The target was NADH dehydrogenase [ubiquinone] 1 alpha subcomplex assembly factor 3 from Herpotrichiellaceae.

Target sequence: MDILASAGVEEPATSIDACTSDGFHLNNGVHTSGGKGVILVGGEAFLWQPWMPTTTGAAATDAASYPGNAASKTSGSGSGSGEHKGFTVFLDPRGMLNFPPSTLGLLSLLYPKPDLLLIGTGRKLWMLSRETRRYLSEELGIKVDVMDTPNAAAAYNLLVMERGVEEVGSILIPEGWRGR

Starting nanobody, numbered sequentially along the chain: QVQLVESGGGSVQAGGSLRLSCAASGKTSSVRSYGWFRQAPGKEREGVAALRVLTGRTYYADSVKGRFTVSLDNAKNTVYLQMNSLKPEDTALYYCAASVTYSRPLLEPEAFDYWGQGTQVTVSA

Backbone model:
């Protein structure tokens, strides 16, 4: 699990300066790309690639790109297994986003858990599956509000200022996840 | 489209109490915040109290903290403003408002998309 925040005394909570088609610009200077999502909890930001194979019992994230250390688009490996993956693999036949609990493992490990989780589903609103909503609401006890990613990012920035970093979290999907 | 209808206004002596009600109808499931505003003659409309629906968090203008309480009955889609220890300077037309976004700080009129017609509160010395 990689931390995207910069070091410092009395740093402000990590927040979203911009949403791009394939990533985000964070207030600490980090720019993400490659269609990766972000999870914002505890005032920190984590890369979220739920389509990647999970490691032991938790949703895996790859190392974040730091200024001057971007690793996206360098692979040329030809392995091919990840080429068709992205958030579209989580659309179920009903057209709803279904995130199995294994993809949300970071949330299950938090203590305390946020009271409110803002979920940005890209350029437009997509509904979460009943199974995903039940897991978040009933198993984790987290109230969820789902909206398009630009609105979710703006709401996160506002609400973390109002409530503090322990009470509000966010999961954001880049705007262009369907448009690629 | 959310419709808001206020009630419970009236006249009261200083030190008294009133409870305002705001019945919300229409697409109330889209509402993320409710607010109470007031406007006295010759003054600008000002935020009094507000509530975030999902979290229940409340916000108050400094002039009413400790005296007013905003609450929501989700089952009835009704927002209340309990006003205690009323003062003559609380005399105003009171409006209920609803917002479907989180994009602006509460207690600012620009944060709200839908408005009621208001209910008069008069506090005599």
């Amino acid at each position: 699990m990689d931390i995207l925040a910069s070091a410092g005394v009395e740093e402000p909570a990590t927040s979203i300066d911009a949403c791009t088609s394939d990533g985000f610009h964070l207030n600490n200077g980090v720019h993400t790309s490659g269609g990766k999502g972000v999870i914002l909890v505890g005032g920190e930001a984590f890369l979220w690639q739920p389509w990647m194979p999970t490691t032991t019992g938790a949703a895996a994230t790859d190392a974040a790109s730091y200024p001057g250390n971007a690793a996206s688009k360098t692979s040329g490996s030809g392995s091919g297994s990840g080429e068709h993956k992205g958030f579209t693999v989580f659309l179920d036949p009903r057209g709803m986003l279904n995130f199995p609990p294994s993809t949300l493992g970071l949330l299950s490990l938090l203590y305390p858990k946020p009271d409110l989780l803002l979920i940005g589903t890209g350029r437009k609103l997509w509904m979460l599956s009943r199974e995903t909503r039940r897991y978040l609401s009933e198993e984790l006890g987290i109230k969820v509000d789902v909206m398009d990613t630009p609105n979710a990012a703006a709401a996160y920035n506002l609400l973390v200022m109002e409530r503090g970093v322990e009470e509000v979290g966010s999961i954001l999907i880049p705007e262009g996840w369907r448009g690629r | 489209q959310v419709q808001l209808v206020e009630s419970g206004g009236g006249s009261v002596q200083a030190g008294g109490s009133l409870r305002l009600s705001c019945a919300a109808s229409g697409k109330t499931s889209s509402v993320r915040s409710y607010g109470w505003f007031r406007q006295a003659p010759g003054k600008e409309r000002e935020g009094v109290a507000a509530l975030r629906v999902l979290t229940g968090r409340t916000y108050y203008a400094d002039s009413v903290k400790g005296r007013f309480t905003v609450s929501l009955d989700n089952a009835k889609n009704t927002v209340y403003l309990q006003m205690n220890s009323l003062k003559p300077e609380d005399t105003a037309l009171y409006y209920c408002a609803a917002s479907v976004t989180y994009s602006r700080p509460l207690l600012e009129p620009e944060a709200f998309d839908y408005w009621g017609q208001g209910t008069q509160v008069t506090v005599s010395a």

Every effect described here came from comparing predicted interfaces, so structures and outcomes alike were computed rather than measured.

The first variant carried L106->I in CDR3 of the binder, where the leucine had no consistent contact with the target. It ranked higher and became the working design. I106 only grazed target E162, but the neighboring P105 now rested against target L158. Meanwhile, binder R52 and Y59 lost their packing on target L159 and E162, respectively, and binder L54 lost a backbone hydrogen bond to target K143. The benefit may have been indirect, with the β-branched side chain adjusting how the loop sat.

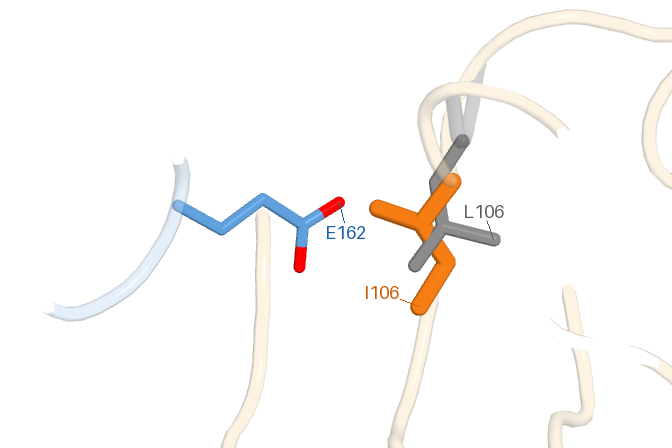
L106->I near target E162, with the old side chain in gray, the new one in orange and the target's residues in blue. Each close-up shows one of several predicted models, with close polar atoms joined by dashes; the text goes by what most predictions agree on, which may be fewer bonds.

In CDR2, R57->Y replaced an arginine that formed a salt bridge with target E167 but also lay against the like-charged target R163. The predicted effect was positive, and the change was kept. Y57 still packed against R163 and made hydrogen bonds to target D115 and E167. A neutral ring with a hydroxyl probably suited this patch of mixed charge, engaging both acids without repelling the arginine.

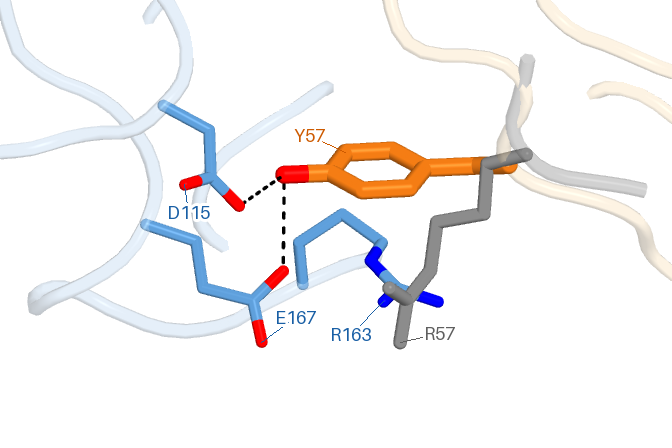
R57->Y with target D115, R163 and E167.

R104->Y altered a CDR3 residue that only brushed target L158. The variant ranked about the same, so R104 stayed. The tyrosine lay against target L158, M161 and E162, but packing was lost between binder R32 and target D145, binder Y102 and target M147, and binder P105 and target L158. The gains and losses may have cancelled.

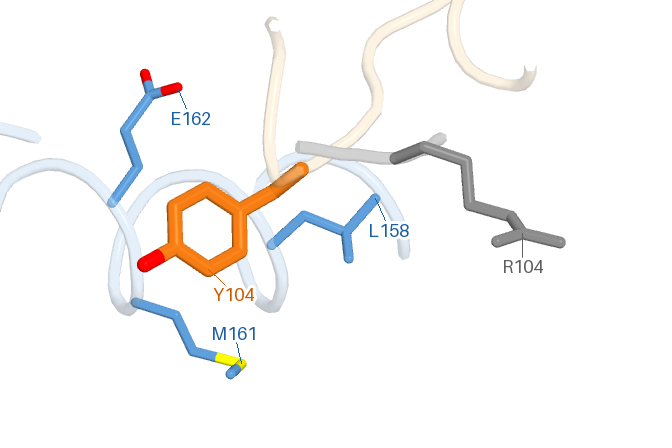
R104->Y with target L158, M161 and E162, the old binder overlaid on the new pose.

Y57->Q exchanged the tyrosine that hydrogen-bonded to target D115 and E167 and leaned on R163. This was predicted to impair binding, and Y57 was retained. Glutamine still touched R163 but made neither hydrogen bond. Elsewhere, binder T55 gained contact with target K143, while binder R32 and L54 lost packing on target D145 and L116, respectively. Neutrality alone apparently did not account for tyrosine's value, and its reach toward the two acids probably mattered.

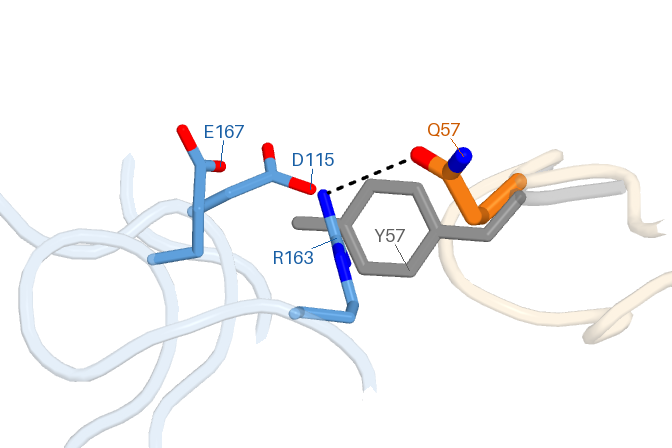
Y57->Q with target D115, R163 and E167.

In CDR1, R32->K changed an arginine that packed against target D145 and formed a salt bridge with it. The variant was inferior by the score and was set aside. Lysine preserved both interactions, so the contacts did not explain the result. Arginine's broad, flat guanidinium group may have offered better hydrogen-bonding geometry than a single amine.

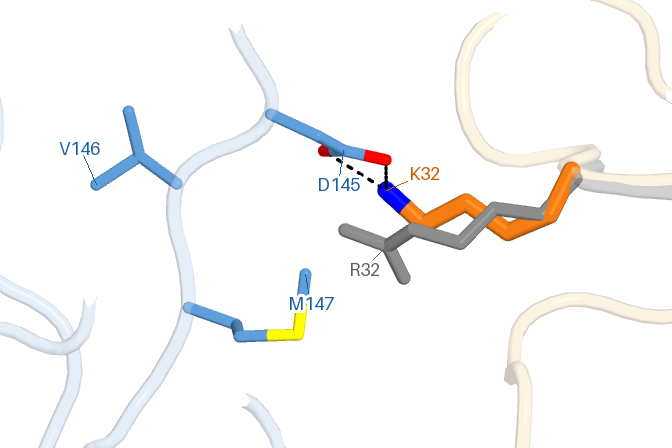
R32->K beside target D145, V146 and M147.

Y102->V replaced a CDR3 tyrosine that hydrogen-bonded to target D145 and nestled against M147, A155 and L159, where a target strand met a helix. The change was computed to be strongly unfavorable and was dropped. No reliable binding pose emerged. Valine was presumably too short to cover the hydrophobic patch, and it had no hydroxyl to offer D145.

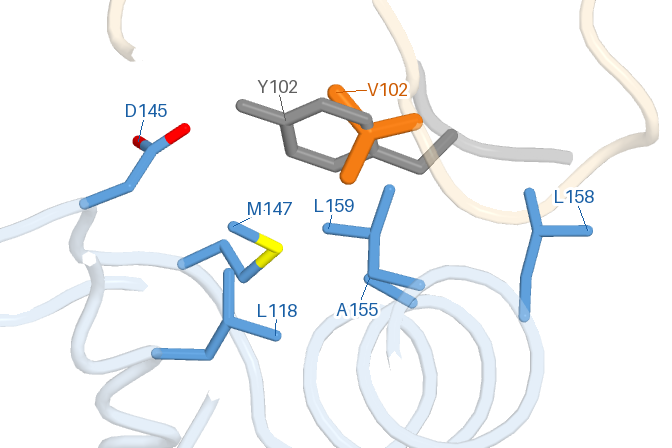
Y102->V overlaid on the earlier pose, with target L118, D145, M147, A155, L158 and L159.

R32->H put histidine in place of the arginine paired with target D145. This variant ranked far lower, and R32 remained. The nanobody could not be placed with confidence, leaving no new contacts to interpret. Being shorter and mostly uncharged at neutral pH, histidine probably could not sustain the salt bridge that lysine had preserved.

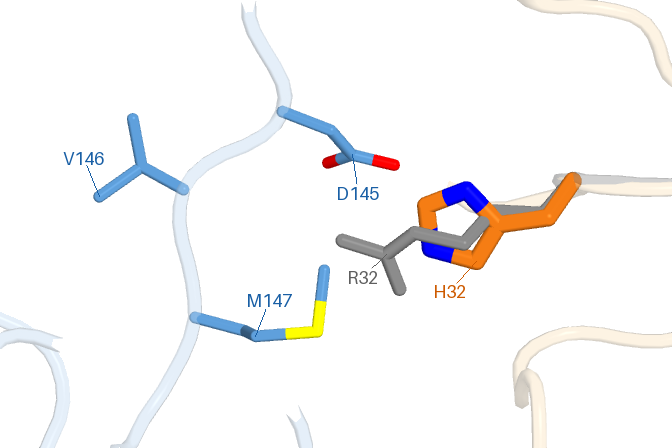
R32->H overlaid on the earlier pose, with target D145, V146 and M147.

L54->I reshaped a CDR2 side chain lying on the target strand residues L116, K143 and D145. It was predicted to improve binding and joined I106 and Y57 in the working design. Isoleucine kept the contacts with K143 and D145 but gave up L116, so added contacts could not explain the gain. Branching closer to the backbone may have fitted the strand surface better or steadied the loop.

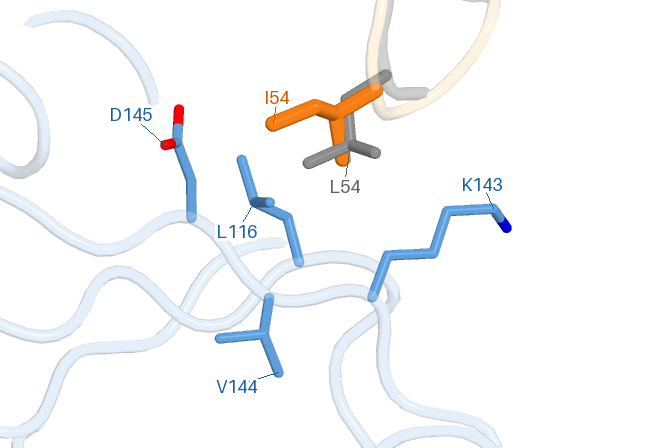
L54->I with target L116, K143, V144 and D145.

Y102->R substituted arginine for the tyrosine that bonded to target D145 and covered M147, A155 and L159. The predicted effect was strongly negative, and the working design stood. There was no trustworthy pose. Although arginine could in principle have paired with D145, it likely brought a charge onto a largely nonpolar surface better served by a ring.

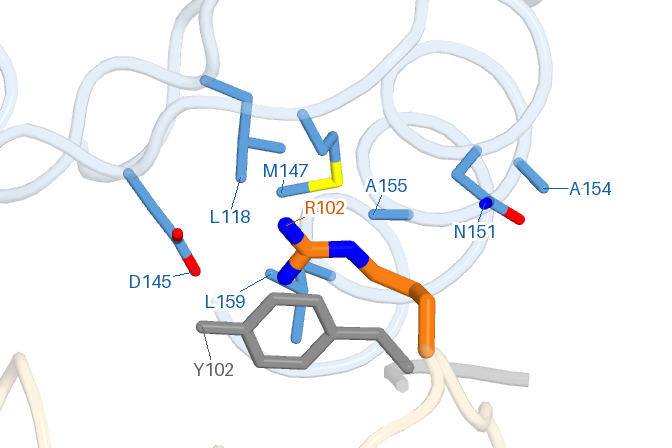
Y102->R overlaid on the earlier pose, with target L118, D145, M147, N151, A154, A155 and L159.

In CDR2, T55->E changed a threonine that rested on target L116. The variant was far inferior by the score and was not carried forward. Its position on the target was uncertain. A plausible reason was the cost of stripping water from a carboxylate beside a leucine, although the longer side chain may also have been hard to accommodate.

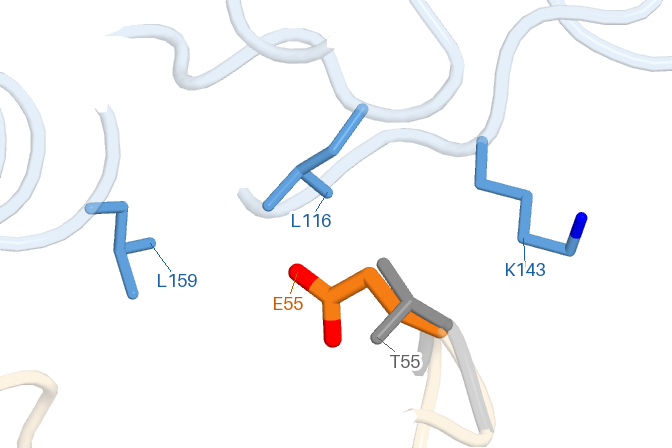
T55->E overlaid on the earlier pose, with target L116, K143 and L159.

I106->M altered the CDR3 isoleucine that lightly touched target E162. It ranked lower, so I106 was kept. Methionine made the same marginal contact, which left the difference unexplained. Since isoleucine outranked both leucine and methionine, its β-branched shape may have mattered more than hydrophobicity alone.

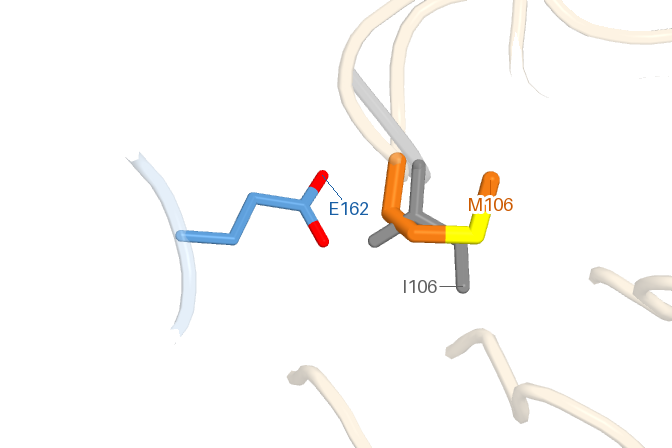
I106->M near target E162.

Y102->W exchanged one aromatic residue for another at the site contacting target D145, M147, A155 and L159. It was predicted to impair binding severely and was discarded. The prediction gave no dependable arrangement of the complex. Aromatic character was apparently not enough: the bulkier indole may not have fitted, and it lacked tyrosine's hydroxyl for D145.

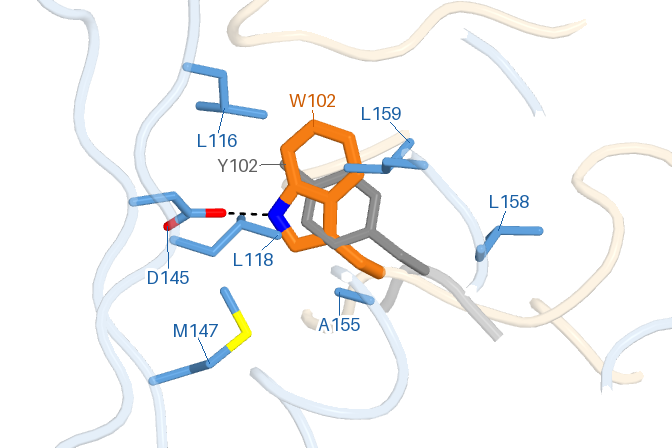
Y102->W with target L116, L118, D145, M147, A155, L158 and L159.

I54->E placed glutamate where isoleucine lay against target K143 and D145. This was computed to be highly unfavorable, and I54 stayed. No convincing pose was found. K143 offered a possible charge partner, but repulsion from D145 and the loss of nonpolar packing may have outweighed it.

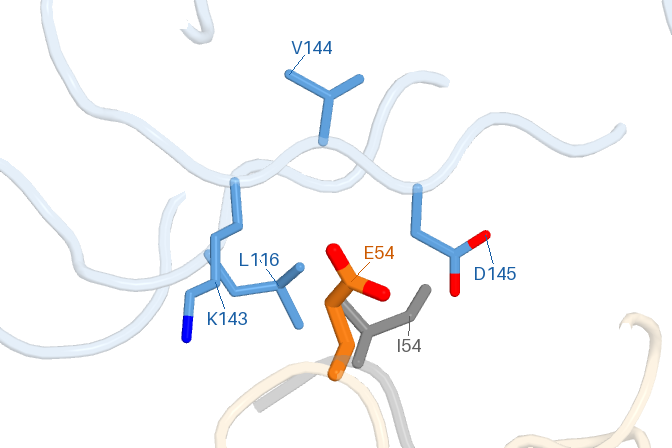
I54->E with target L116, K143, V144 and D145.

In CDR3, S103->I replaced a serine that skimmed target L158. The predicted effect was about neutral, and the serine was retained. Isoleucine likewise made only glancing contact with L158, suggesting that its extra nonpolar surface found little to cover from this position.

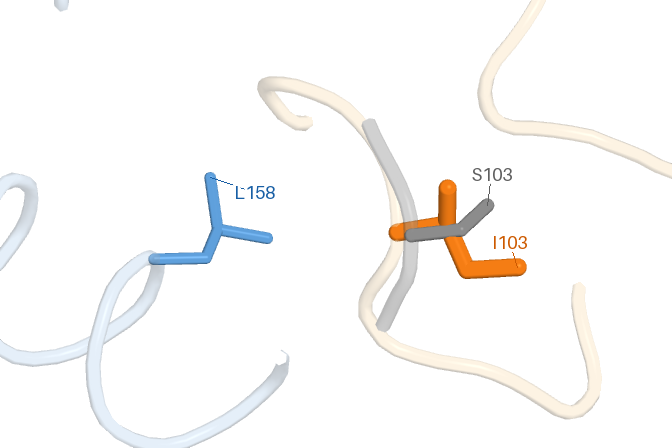
S103->I near target L158.

The next variant carried Y102->V again, now with I54 present, replacing the tyrosine that bonded to target D145 and packed against M147, A155 and L159. It ranked far lower than the working design and was not adopted. Once more the pose was unresolved. Together with the arginine and tryptophan results, this suggested that the site favored tyrosine's particular combination of ring size and hydroxyl.

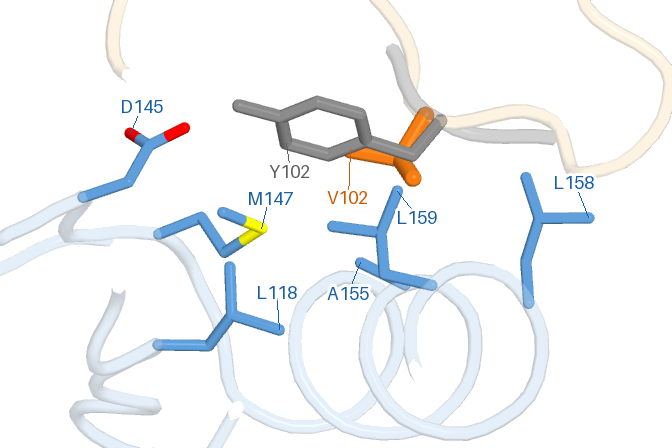
Y102->V overlaid on the earlier pose, with target L118, D145, M147, A155, L158 and L159.

R52->P changed a CDR2 arginine that, in the working design, lay on target L159 and formed a salt bridge with E162. The predicted effect was large and negative, so R52 remained. The complex could not be modelled reliably. Proline could not supply the salt bridge and may also have distorted the loop carrying binder I54, T55 and Y57, but this variant did not separate those explanations.

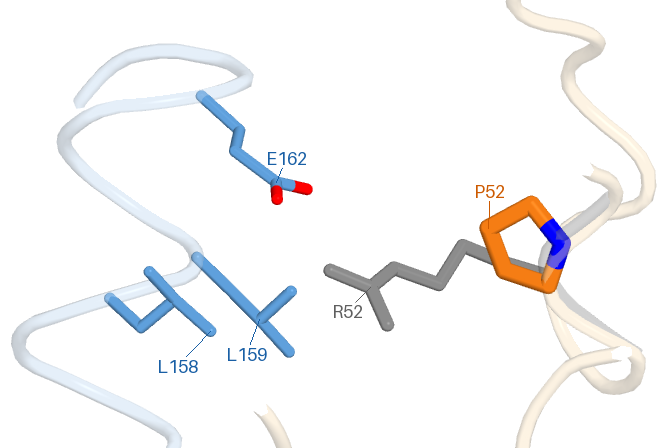
R52->P overlaid on the earlier pose, with target L158, L159 and E162.

The best design overall combined L54->I + R57->Y + L106->I. It ranked far higher than the starting nanobody, and its interface was predicted with confidence.

Final sequence: QVQLVESGGGSVQAGGSLRLSCAASGKTSSVRSYGWFRQAPGKEREGVAALRVITGYTYYADSVKGRFTVSLDNAKNTVYLQMNSLKPEDTALYYCAASVTYSRPILEPEAFDYWGQGTQVTVSA

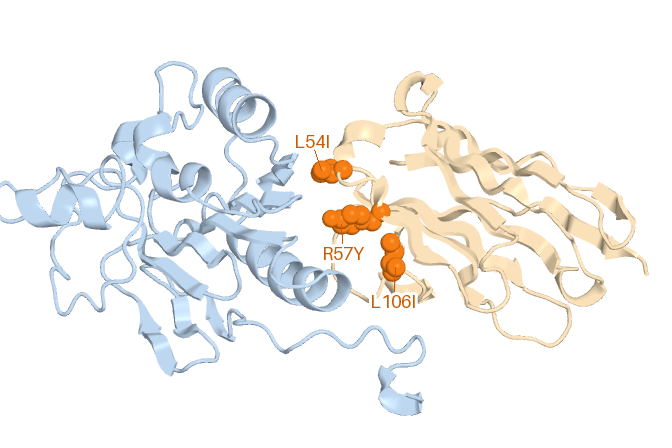
The whole final complex, with the target in pale blue, the binder in pale orange and the side chains that differ from the start as orange spheres.

The predictions favored a binder that covered the target's hydrophobic strand and helix residues while pairing with the charges around them. Binder Y102 appeared central, lying on target M147, A155 and L159 and bonding to D145. Arginine was preferred at binder position 32, where it formed a salt bridge with target D145 and, in the final design, a hydrogen bond to the backbone of V146. Along the target helix, binder R52 contacted L159 and paired with E162, while binder Y59, which was never varied, bonded to E162 and rested on R163.

Around these residues, the predictions favored tyrosine at binder position 57 to span target D115, R163 and E167, isoleucine at 54 against target K143 and D145, threonine at 55 beside target L116, and isoleucine at 106, perhaps for loop shape. Tyrosine at 104 and isoleucine at 103 brought no computed gain. The changes to avoid, by these predictions, were valine, arginine or tryptophan at 102, glutamate at 54 or 55, histidine at 32 and proline at 52, and, less severely, lysine at 32, glutamine at 57 and methionine at 106.